# Fitting a minibinder to MmeI

Target, from the bacterial type IIL restriction-modification enzyme MmeI: MQKKQPQLLIDFFIEKYKEEISMILPFTSSENRDYLPVGFEKEGTIISNGLFVIYDSSIFIFGVLSSKLHNLWTKVVSGKLESRIRYSVNLVYNNFPFPNISQKQKNEITELVFGVLDEREKHSQKTLAQLYDPDKMPEGLRKAHHALDKAIEQCYRPKPFESDEERLEYLFKMYEEMVSIERKKK

Starting minibinder: ETLFERLDKLSPRAFITVARAYLTVYVYGSEEEQDRAYDELEKAVKEMSEEELIEWAREVIEKFR

The target site has a hydrophobic center (L9, I10, F12, F13, F114), bordered by acidic residues (E111, D118, E119, E121) and lysines (K4, K16). The binder lays helix 2 across it, flanked by helices 1 and 3. All structures here are modelled, and the effects on binding are computed from them, not measured. Mutations always refer to the binder, and each trial is compared with the running best, initially the starting design.

## Trial 1

What does L23E do in helix 2?

Prediction: It is harmful and is discarded. Binder L23 nestles against target I10, T110, E111 and F114, whereas the variant cannot be placed reliably. Burying a negative charge beside target E111 is a likely cause.

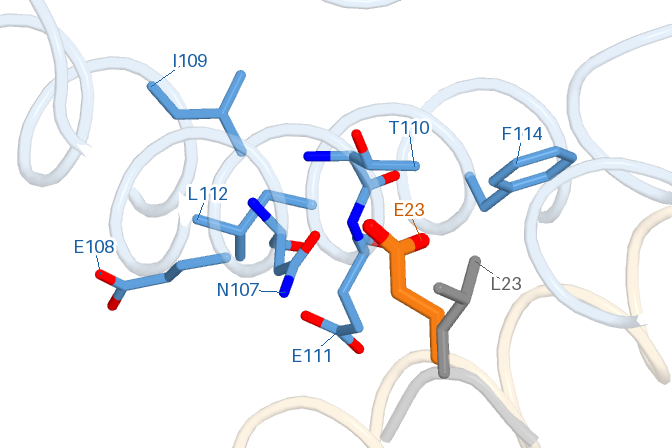
L23E overlaid on the earlier pose, with the old side chain gray, the new one orange, and target residues including T110, E111 and F114 blue. Here and below, any dashes link polar atoms that lie close in one sampled model; only those that persist from model to model count as bonds in the text.

## Trial 2

How does R13T, early in helix 2, fare?

Prediction: It is harmless but brings no clear gain, so R13 stays. Both side chains rest against target E121, and threonine's added hydrogen bond to it apparently counts for little.

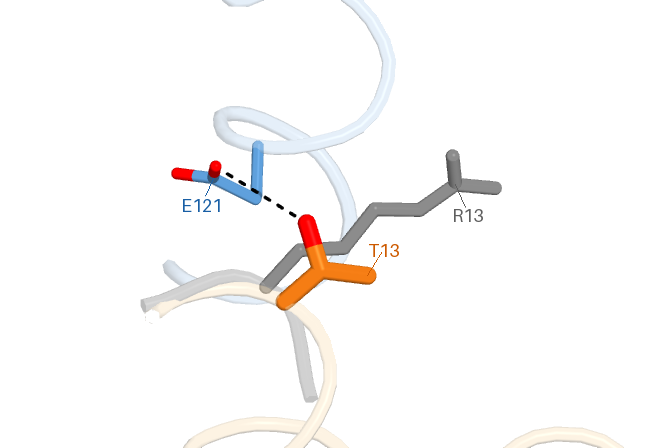
R13T beside target E121.

## Trial 3

What follows from A19V, R20I and Y26N, all in helix 2?

Prediction: The set is harmful and is dropped. Originally, binder A19 meets target F13 and F114, R20 forms salt bridges with target E111 and D118, and Y26 covers target P6 and I10. The variant has no dependable pose, so crowding, lost charge pairing and lost packing all remain possible.

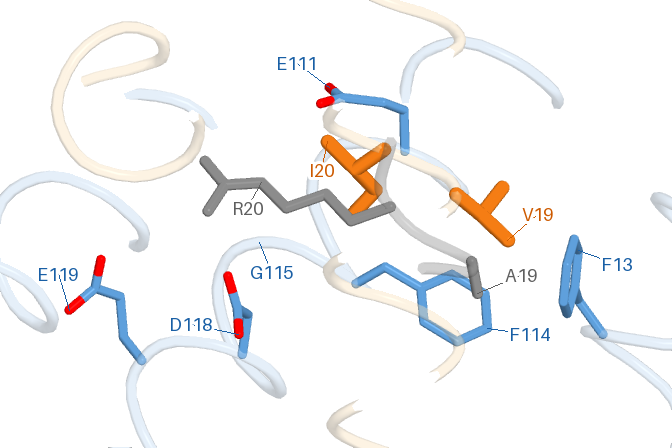
R20I and A19V overlaid on the earlier pose, near target F13, E111, F114 and D118.

## Trial 4

What is the effect of L23M in helix 2?

Prediction: It is very helpful and gives a new running best. Methionine keeps leucine's contacts and also reaches target N107, suggesting that a flexible, unbranched hydrophobic chain fits this spot better. Elsewhere, binder I16 and T24 gain packing against target F114 and E111 respectively, and binder Y26 hydrogen-bonds to target Q7.

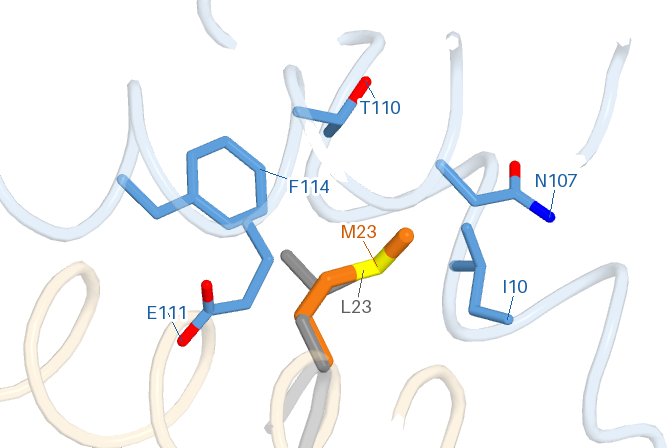
L23M among target I10, N107, T110, E111 and F114.

## Trial 5

What does Y26K do, a turn further along?

Prediction: It is very harmful, so Y26 remains. Lysine still touches target I10 but loses the hydrogen bond to Q7. Binder I16, Y28 and Y38 also shed contacts, although Y22 and L41 gain some. A broad ring probably covers target I10 better than a charged chain does.

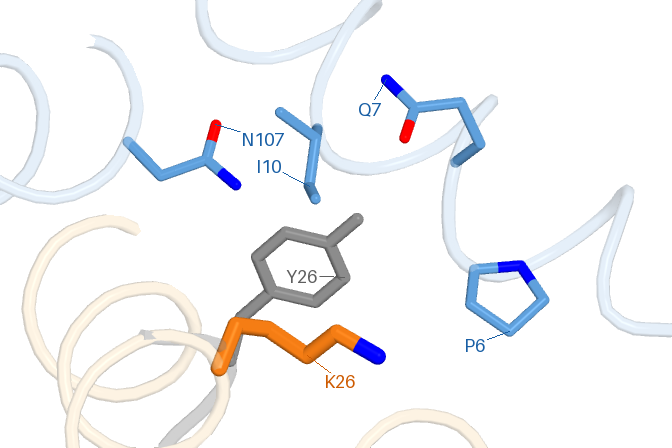
Y26K near target P6, Q7, I10 and N107.

## Trial 6

How do S30T in a loop, D35E in helix 3 and E62K in helix 4 fare together?

Prediction: They are helpful, and all join the running best. The contacts do not explain why. Binder positions 30 and 62 have no lasting target contact before or after, and position 35 trades a salt bridge with target K4 for a glancing touch on P6.

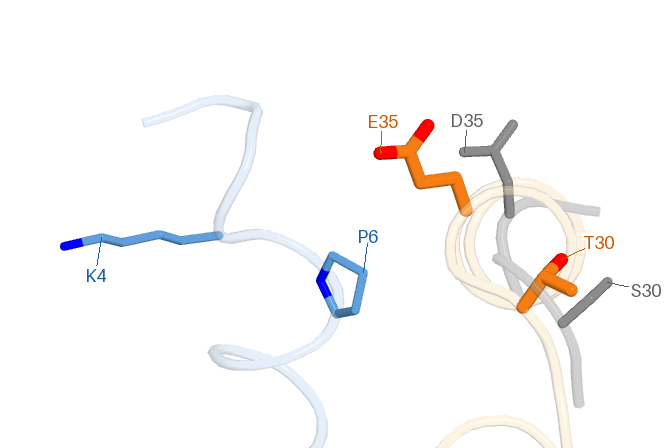
D35E and S30T, with target K4 and P6.

## Trial 7

What happens with T17R and M23Y in helix 2?

Prediction: The pair is harmful and is set aside. Binder position 17 exchanges a hydrogen bond to target D118 for a salt bridge, but brings positive charge near target K122. Binder Y23 adds target F13, I14 and a hydrogen bond to the I10 backbone, while losing N107. Repulsion or the ring's bulk may outweigh the added contacts.

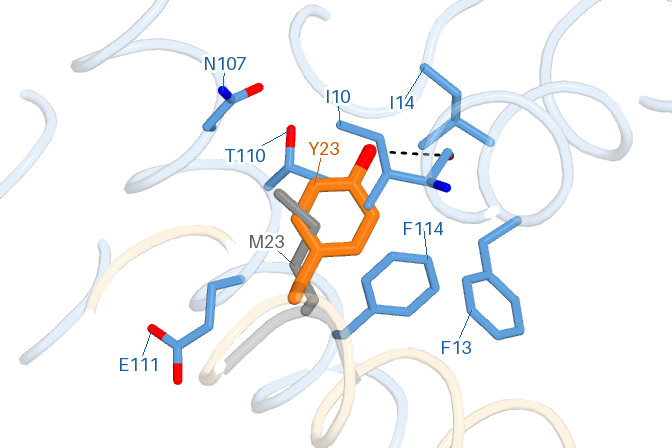
M23Y among target I10, F13, I14, N107 and F114.

## Trial 8

What about P12I and A19S in helix 2, with Y38F in helix 3?

Prediction: Together they are very harmful, and none is kept. Binder position 12 only grazes the target either way. S19 still meets target F13 and F114, but puts a polar hydroxyl by their rings. Binder position 38 shifts from target Q5 and L9 to P6. Either change could weaken hydrophobic packing, though neither is isolated.

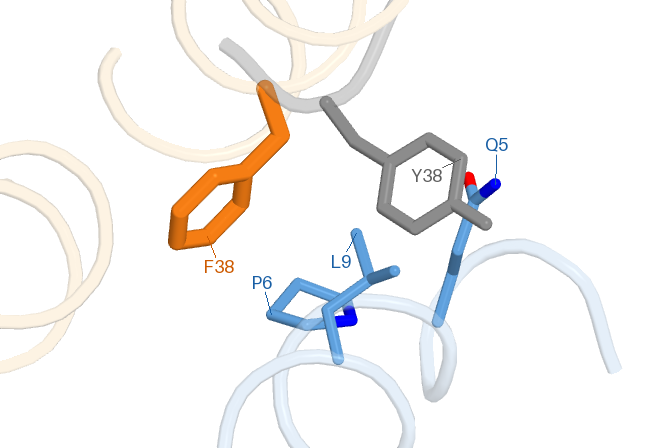
Y38F near target Q5, P6 and L9.

## Trial 9

What do F4M and L7F do in helix 1?

Prediction: This pair is very harmful and is rejected. Binder M4 keeps target L9 and F12 but loses L8, while binder F7 adds target L9 to F12 and F13. Binder F15 and M23 lose target F12 and N107 respectively, so redistributing bulk may disturb the wider fit.

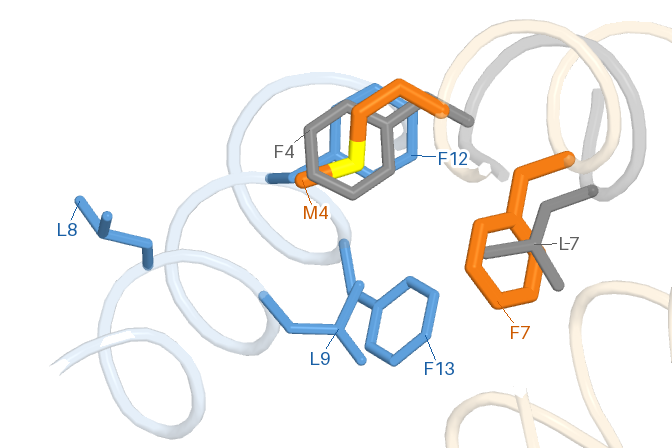
L7F and F4M against target L8, L9, F12 and F13.

## Trial 10

How does R20H in helix 2 fare?

Prediction: It is very harmful, and R20 stays. Arginine lies along target F114 and G115 and forms a salt bridge with D118. Histidine still touches F114 and G115, but offers hydrogen bonds to target E111 and D118 in place of the bridge. Being shorter and mostly neutral, it probably suits this acidic patch less well.

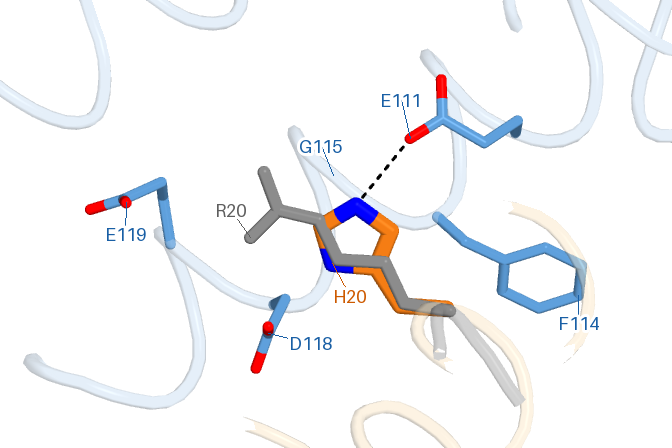
R20H near target E111, F114, G115 and D118.

## Trial 11

What results from D8Q in helix 1 and Q34I in helix 3?

Prediction: The combination is harmful and is not carried forward. Binder Q8 touches target F12 but gives up the salt bridge with K16, while position 34 contacts target P6 either way. The lost charge pair is a plausible, unproven cause.

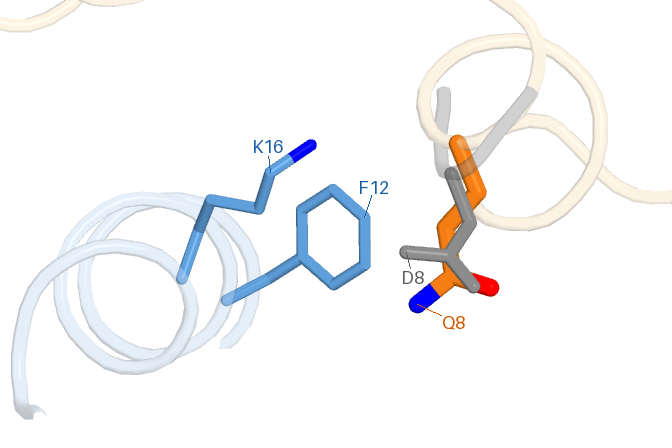
D8Q beside target F12 and K16.

## Trial 12

What results from Y28H in helix 2 and Q34L in helix 3?

Prediction: The pair is helpful, and both enter the running best. Where binder Y28 only brushes target E111, histidine hydrogen-bonds to it. Leucine keeps glutamine's contact with target P6, offering that nonpolar ring a greasier partner. Either mutation could supply the gain.

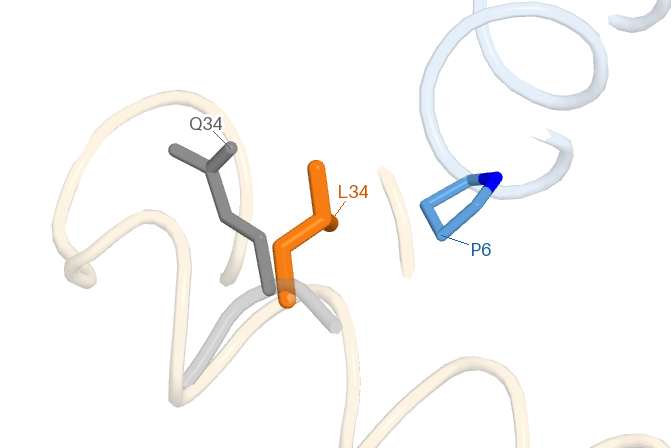
Q34L beside target P6.

## Trial 13

What does H28R do in helix 2?

Prediction: It is harmful, so histidine is retained. The hydrogen bond to target E111 becomes a salt bridge, which by itself does not explain the decline. Immobilizing and desolvating arginine may cost more than the pairing returns.

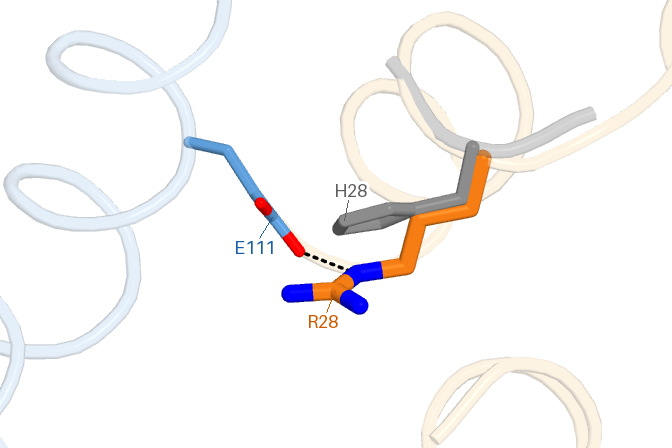
H28R beside target E111.

## Trial 14

How do F15Y and Y22L in helix 2 fare?

Prediction: They are very harmful and are left behind. Binder position 15 keeps target F13 but moves from F12 and K16 to Y17 and K18. Binder L22 retains only target F13, losing P6, L9, I10 and the hydrogen bond to the P6 backbone. Both mutations appear to uncover the hydrophobic center.

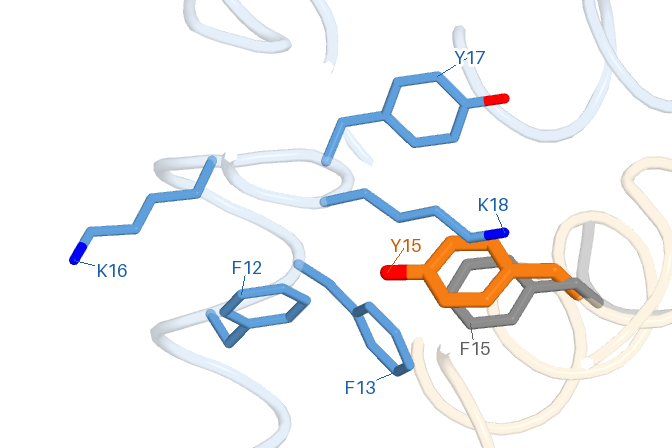
F15Y among target F12, F13, K16, Y17 and K18.

## Trial 15

What happens with F4Y in helix 1, plus R13E and R20Q in helix 2?

Prediction: The set is very harmful, leaving the running best unchanged. Binder Y4 loses target L8, binder E13 puts an acid against target E121, and binder Q20 forfeits salt bridges with target D118 and E119. That loss echoes R20H, though any of these mutations may contribute.

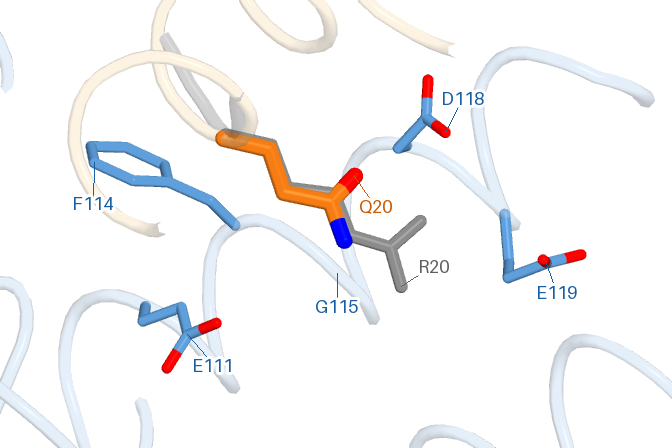
R20Q near target F114, G115, D118 and E119.

## What the target wants

The overall best comes from trial 12 and is predicted to bind far better than the start. It carries L23M, Y28H, S30T, Q34L, D35E and E62K.

Final minibinder: ETLFERLDKLSPRAFITVARAYMTVYVHGTEEELERAYDELEKAVKEMSEEELIEWAREVIKKFR

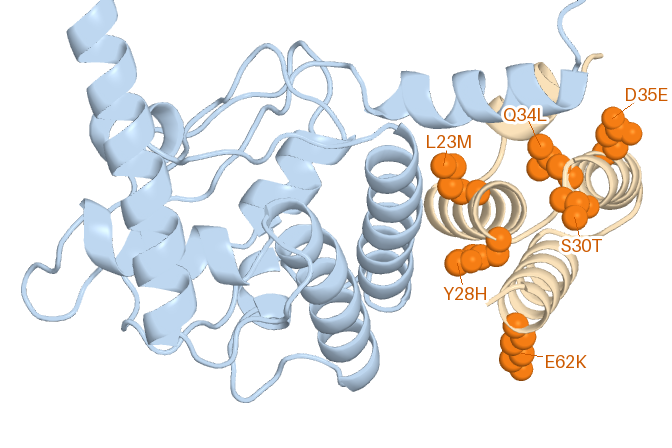
The final complex, with the target pale blue, the binder pale orange and side chains that differ from the start as orange spheres.

The predictions favor a binder whose helix 2 covers the hydrophobic center and pairs with its acidic border. Single mutations give the clearest preferences: flexible, nonpolar methionine at binder position 23, long, positive arginine at 20, tyrosine over lysine at 26, and histidine over arginine at 28.

Less directly, combined mutations favor keeping binder F4, L7, F15, Y22 and Y38 over the hydrophobic surface, small A19 against target F13 and F114, acidic D8 opposite target K16, and L34 beside target P6.

The predictions disfavor an acid at binder position 23, loss of arginine at 20, and reshuffling the aromatic packing. An added hydrogen bond or salt bridge does not by itself ensure better predicted binding.